# Fitting a nanobody to a BolA-like protein

The site on this yeast BolA-like protein posed a mixed chemical problem: aliphatic side chains on its helices lay among lysines, an aspartate and exposed backbone groups. A nanobody had to cover the greasy patches while satisfying their polar neighbours.

Target: MWKIAIRRYTTLGLDPAEKHIYDKLQKALDPKSLFVKDVSGGCGSMYAINIESKAFNGINVVKQHRLVNSILKDEISKWHGLQLVTKPVKD

Starting nanobody: QVQLVESGGGLVQPGGRLRLSCAASGFTSNIIRMQWYRQSPGTERELVAAITPAVGFTDYGDSVKGRFTISRDNAKTTVYLEMNSLKPEDTATYYCSAIRRGVDYWGRGTQVTVSS

All complexes were computed, and effects on binding were inferred from those models rather than measured. Numbering is sequential along each chain. Mutations always refer to the nanobody, and each variant was compared with the parent sequence, the best design up to that point.

## p.Arg33Gln + p.Thr52Val + p.Val103Trp

Arg33 in CDR1 hydrogen-bonded to the target backbone at Ala55 and Asn57. Thr52 in CDR2 lay against target Leu67, and Val103 in CDR3 grazed target Lys54. The variant was expected to be a much weaker binder and could not be placed reliably. Neutral glutamine may have been a poor substitute for arginine's long hydrogen-bond donor.

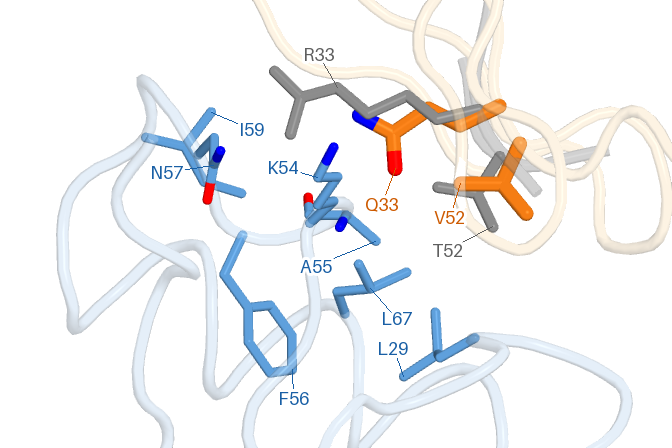
p.Arg33Gln and p.Thr52Val overlaid on the parent pose near target Ala55, Asn57 and Leu67, with old side chains gray, new ones orange and target residues blue. Each close-up shows one of several predicted models, with close polar atoms joined by dashes; the text goes by what most predictions agree on, which may be fewer bonds.

## p.Ile32Met + p.Asp59Glu

Ile32 in CDR1 covered target Ala28, Leu29 and Asp30. Asp59 in CDR2 touched target Ile59 and formed a salt bridge with target Lys63. The pair was predicted to impair binding, and the docking became uncertain. Both replacements preserved chemical character, so added length or flexibility was a possible cause.

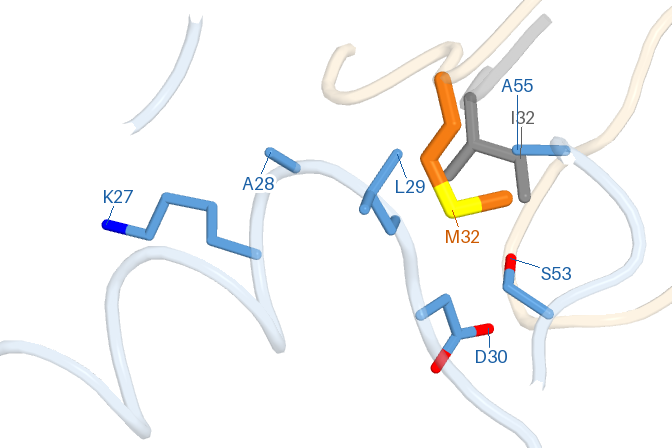
p.Ile32Met beside target Ala28, Leu29 and Asp30.

## p.Ile32Gln + p.Arg33Gln + p.Val103Asp

Ile32 supplied nonpolar contact, Arg33 bonded to the target backbone, and Val103 skimmed target Lys54. Binding was predicted to diminish, with no dependable model of the complex. Two neighbouring CDR1 contacts may have suffered together.

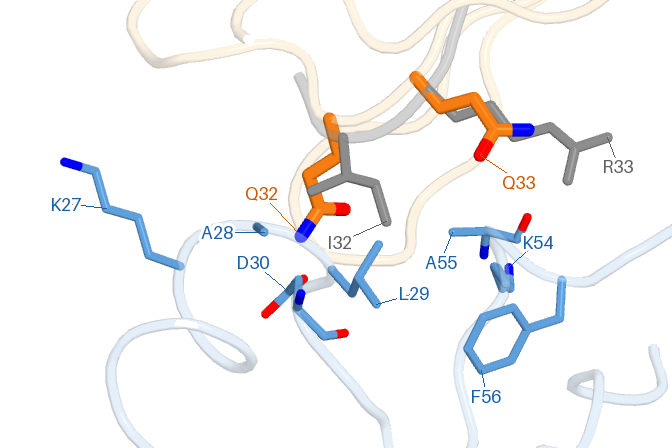
p.Ile32Gln and p.Arg33Gln overlaid on the parent pose near target Leu29 and Ala55.

## p.Arg33Lys + p.Phe57Leu

Arg33 reached the target backbone, while Phe57 in CDR2 rested on target Arg66 and Leu67. A weaker binder was expected, and its orientation was unresolved. Lysine kept the charge but lacked the branched guanidinium group, and leucine lacked the flat ring; either difference could have mattered.

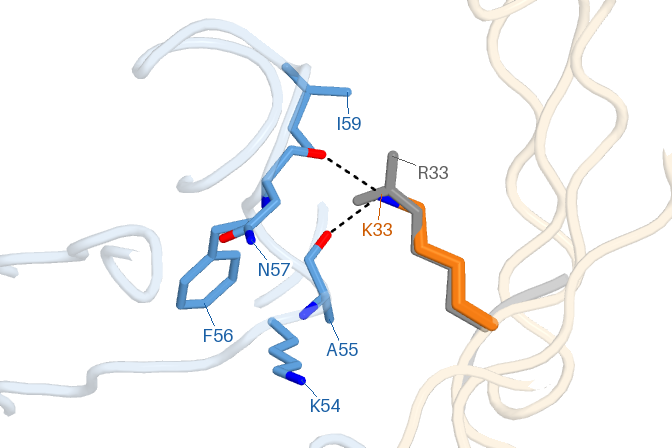
p.Arg33Lys beside target Ala55 and Asn57.

## p.Ile32Thr + p.Arg33Ile + p.Asp59Arg

Ile32 and Arg33 made the CDR1 contacts, and Asp59 paired with target Lys63. These mutations were predicted to impair binding severely. No trustworthy arrangement emerged, but isoleucine could not donate side-chain hydrogen bonds, and Arg59 would presumably have faced a like charge.

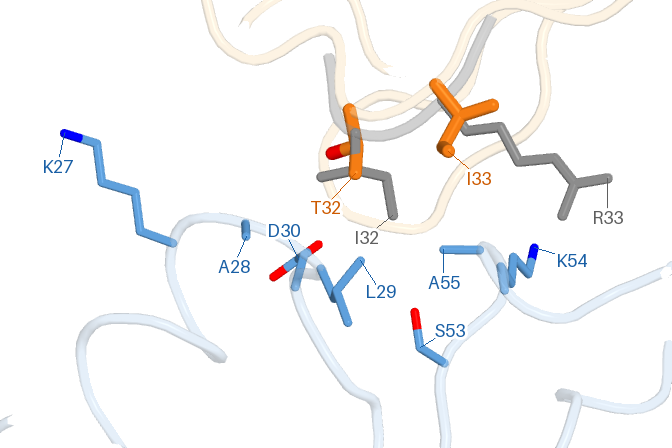
p.Ile32Thr and p.Arg33Ile overlaid on the parent pose near target Leu29 and Ala55.

## p.Thr52Tyr + p.Val55Thr + p.Gly102Ser

In CDR2, Thr52 met target Leu67 and Val55 met target Ile71. The backbone of Gly102 in CDR3 hydrogen-bonded to target Asp30 and Lys54. The combination was predicted to boost binding greatly and became the parent sequence.

Tyr52 retained Leu67, lay against target Ala55 and hydrogen-bonded to its backbone, while Arg33 gave up its packing there. Thr55 still touched Ile71. Ser102 kept glycine's bonds and added one to the Asp30 backbone. Both new hydroxyls probably suited this partly polar surface, though no mutation was tested alone.

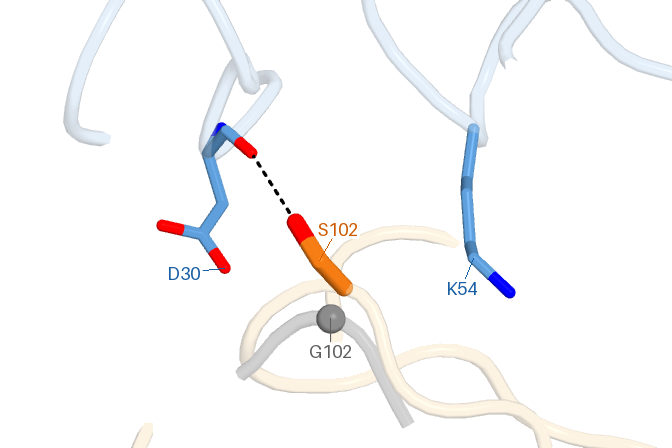
p.Gly102Ser beside target Asp30 and Lys54.

## p.Ala54Leu + p.Asp104Thr

Ala54 in CDR2 touched target Ala28. Asp104 in CDR3 formed a salt bridge with target Lys54 but also sat near target Asp91. The variant was expected to be a stronger binder, and both mutations were carried into the parent sequence.

Leu54 spanned target Lys27 and Ala28, whereas Thr104 only brushed Lys54. Framework Asp62 gained a salt bridge to target Lys63, and Ser102 now bonded to the Asp30 side chain, having lost its extra backbone bond. Broader packing and relief of acid–acid repulsion may have outweighed the lost Lys54 bridge.

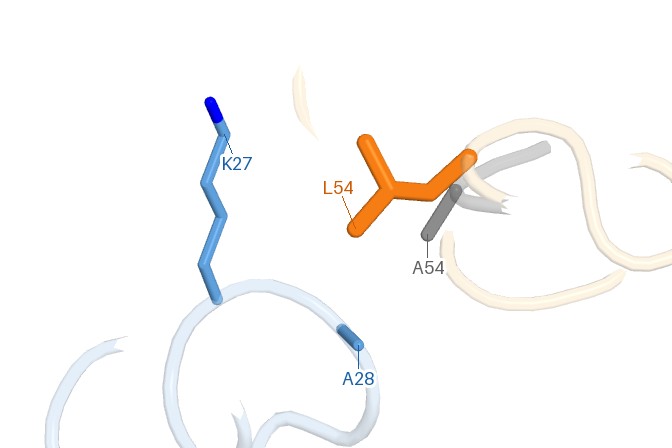
p.Ala54Leu beside target Lys27 and Ala28.

## p.Asn30Asp + p.Ile32Val + p.Arg101Lys

Asn30 in CDR1 had no steady partner, Ile32 covered target Ala28 through Asp30, and Arg101 in CDR3 grazed target Asp30. Predicted binding was essentially unchanged, so the parent sequence stayed. Val32 touched target Leu29 and Ala55, apparently an even trade, while the other two positions remained peripheral.

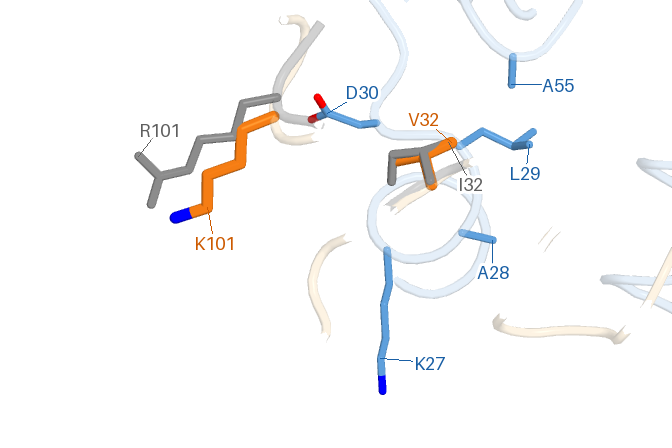
p.Ile32Val and p.Arg101Lys near target Leu29, Asp30 and Ala55.

## p.Tyr52Leu + p.Thr55Trp + p.Thr104Ser

Tyr52 linked target Ala55 and Leu67, Thr55 met target Ile71, and Thr104 brushed target Lys54. A far weaker binder was expected, with no reliable placement. Leucine lacked tyrosine's hydroxyl, and tryptophan may have crowded the helix.

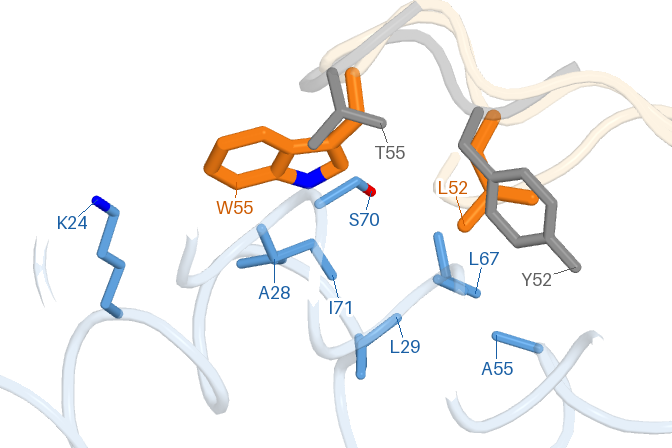
p.Tyr52Leu and p.Thr55Trp near target Ala55, Leu67 and Ile71.

## p.Arg33Lys + p.Tyr52Ser + p.Ile99Val

Arg33 and Tyr52 both bonded to the backbone of target Ala55, while Ile99 in CDR3 leaned on target Lys54. Binding was predicted to diminish sharply. The geometry was uncertain, but three shorter side chains plausibly left this stretch of the target poorly held.

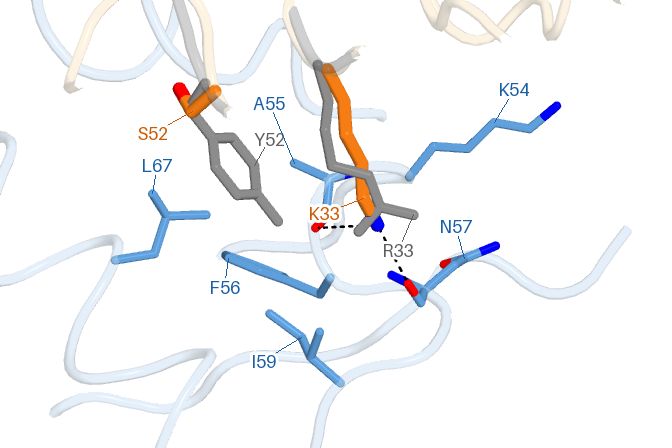
p.Arg33Lys and p.Tyr52Ser near target Ala55, Asn57 and Leu67.

## p.Arg33Asn + p.Ile99Tyr + p.Ser102Lys

Arg33 held the target backbone, Ile99 touched target Lys54, and Ser102 bonded to target Asp30 and Lys54. The changes were predicted to impair binding heavily and gave no credible docking. Asparagine may have fallen short, or the larger CDR3 residues may have crowded Lys54.

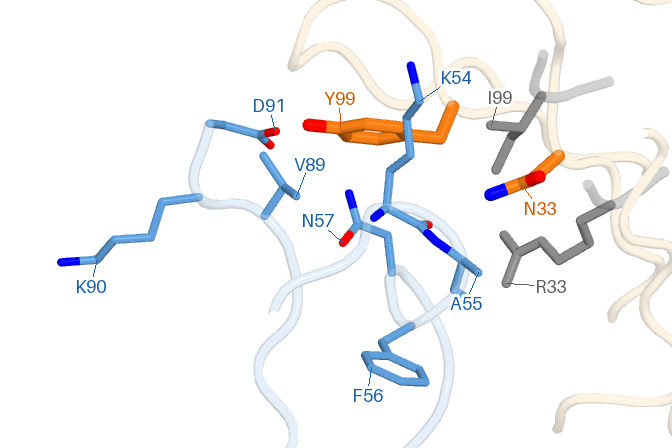
p.Arg33Asn and p.Ile99Tyr near target Lys54, Ala55 and Asn57.

## p.Tyr52His + p.Phe57Trp + p.Thr104Ser

Tyr52 and Phe57 shared target Leu67, and Thr104 lay at the edge of target Lys54. This variant was expected to be a much weaker binder, its position undetermined. Keeping two aromatic rings was insufficient, perhaps because histidine was too short or tryptophan too broad.

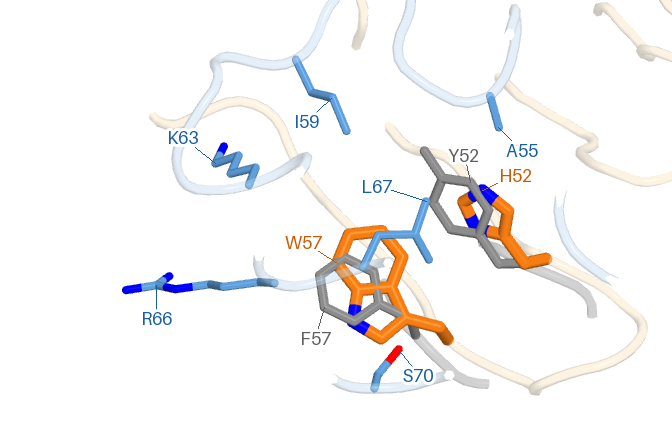
p.Phe57Trp and p.Tyr52His near target Ala55, Arg66 and Leu67.

## p.Tyr52Ser + p.Asp59Glu

Tyr52 bonded to target Ala55, and Asp59 paired with target Lys63. Together the mutations were predicted to diminish binding greatly, leaving no convincing complex. Hydroxyl and carboxylate both survived, which suggested that their placement, or tyrosine's ring, mattered.

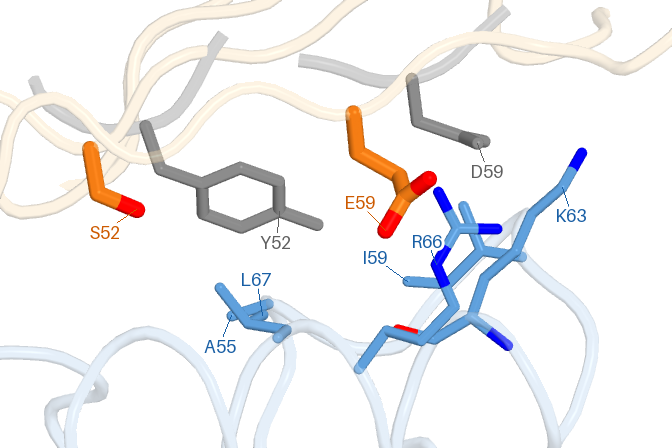
p.Asp59Glu and p.Tyr52Ser near target Ala55, Lys63 and Leu67.

## p.Asn30Asp + p.Arg101Lys

Asn30 lacked a lasting contact, and Arg101 only skimmed target Asp30. Binding was predicted to stay about level, and the pair was not adopted. Neither replacement gained a partner, consistent with positions at the margin, although Asp59 lost contact with target Ile59.

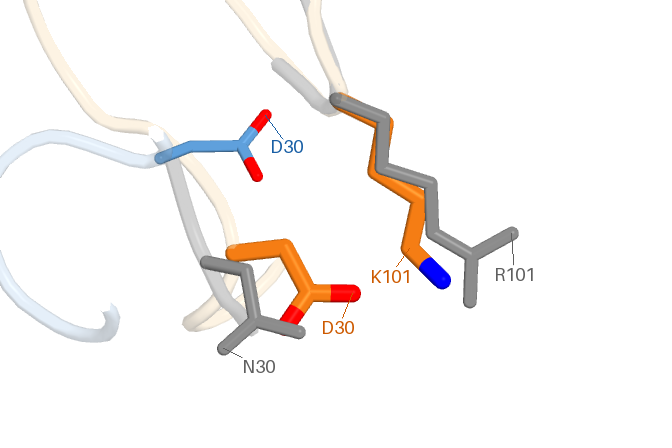
p.Arg101Lys and p.Asn30Asp, with target Asp30.

## p.Ile32Leu + p.Thr55Ala

Ile32 sat over target Ala28 through Asp30, and Thr55 touched target Ile71. The variant was expected to bind about as well as the parent sequence, which was retained. Leu32 met target Leu29 and Ala55, Ala55 of the nanobody still reached Ile71, and Asp59 again left target Ile59. The Thr55 hydroxyl therefore seemed dispensable.

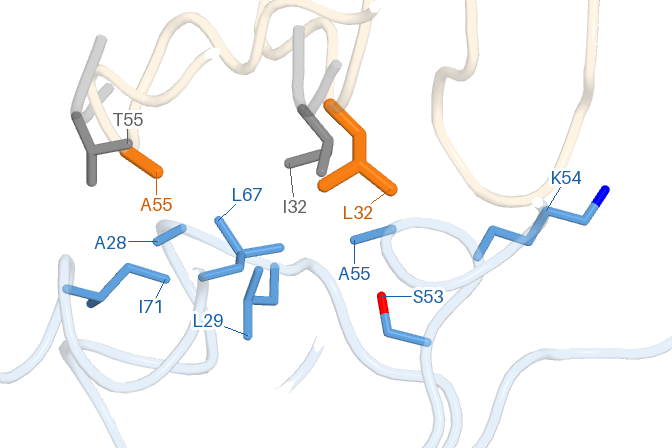
p.Ile32Leu and p.Thr55Ala near target Leu29, Ala55 and Ile71.

## p.Ile32His + p.Arg33His + p.Thr55Tyr

Ile32 lay on target Leu29, Arg33 bonded to the target backbone, and Thr55 adjoined target Ile71. The trio was predicted to impair binding markedly and could not be positioned with confidence. Rigid rings may have fitted badly where compact or flexible side chains had served.

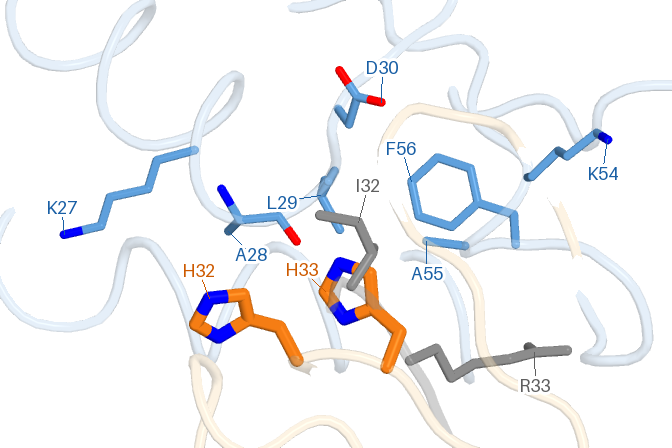
p.Arg33His and p.Ile32His overlaid on the parent pose near target Leu29 and Ala55.

## The resulting design

The best design carried p.Thr52Tyr + p.Ala54Leu + p.Val55Thr + p.Gly102Ser + p.Asp104Thr. It was expected to be a much stronger binder than the starting nanobody, though its modelled interface was only moderately confident.

Final nanobody: QVQLVESGGGLVQPGGRLRLSCAASGFTSNIIRMQWYRQSPGTERELVAAIYPLTGFTDYGDSVKGRFTISRDNAKTTVYLEMNSLKPEDTATYYCSAIRRSVTYWGRGTQVTVSS

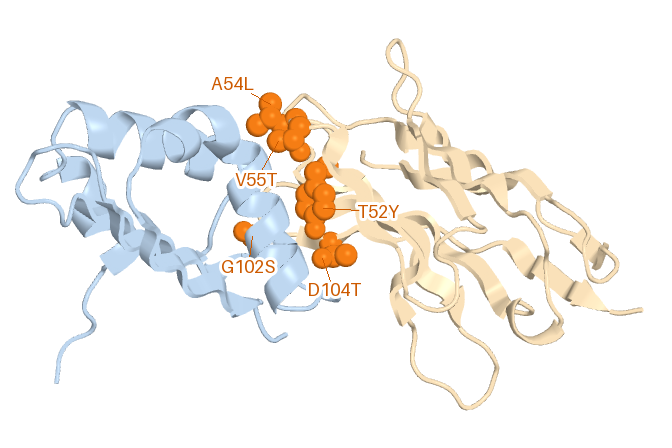
The final complex, with the target pale blue, the nanobody pale orange and side chains that differ from the start as orange spheres.

## What the target wanted

The predictions favored long hydrogen-bond donors directed at the target backbone: Arg33 for Ala55 and Asn57, and Tyr52 for Ala55. On the target helices they favored Phe57 over Arg66 and Leu67, Leu54 over Lys27 and Ala28, and a small residue at nanobody position 55 beside Ile71. At position 32, isoleucine, valine or leucine served against target Leu29.

Target Lys63 was best met by Asp59, supported by Asp62 and the Tyr60 backbone, with framework Leu47 covering target Gly58. In CDR3, the models favored Ile99 against target Lys54, Ser102 bonding to target Asp30 and Lys54, and neutral Thr104 over an acid near target Asp91. Nanobody positions 30 and 101 tolerated the modest changes tried.

The predictions argued against replacing Arg33, Tyr52, Phe57 or Asp59, even conservatively, and against large rings at position 55. Because these mutations always came in groups, their individual costs remained inferences.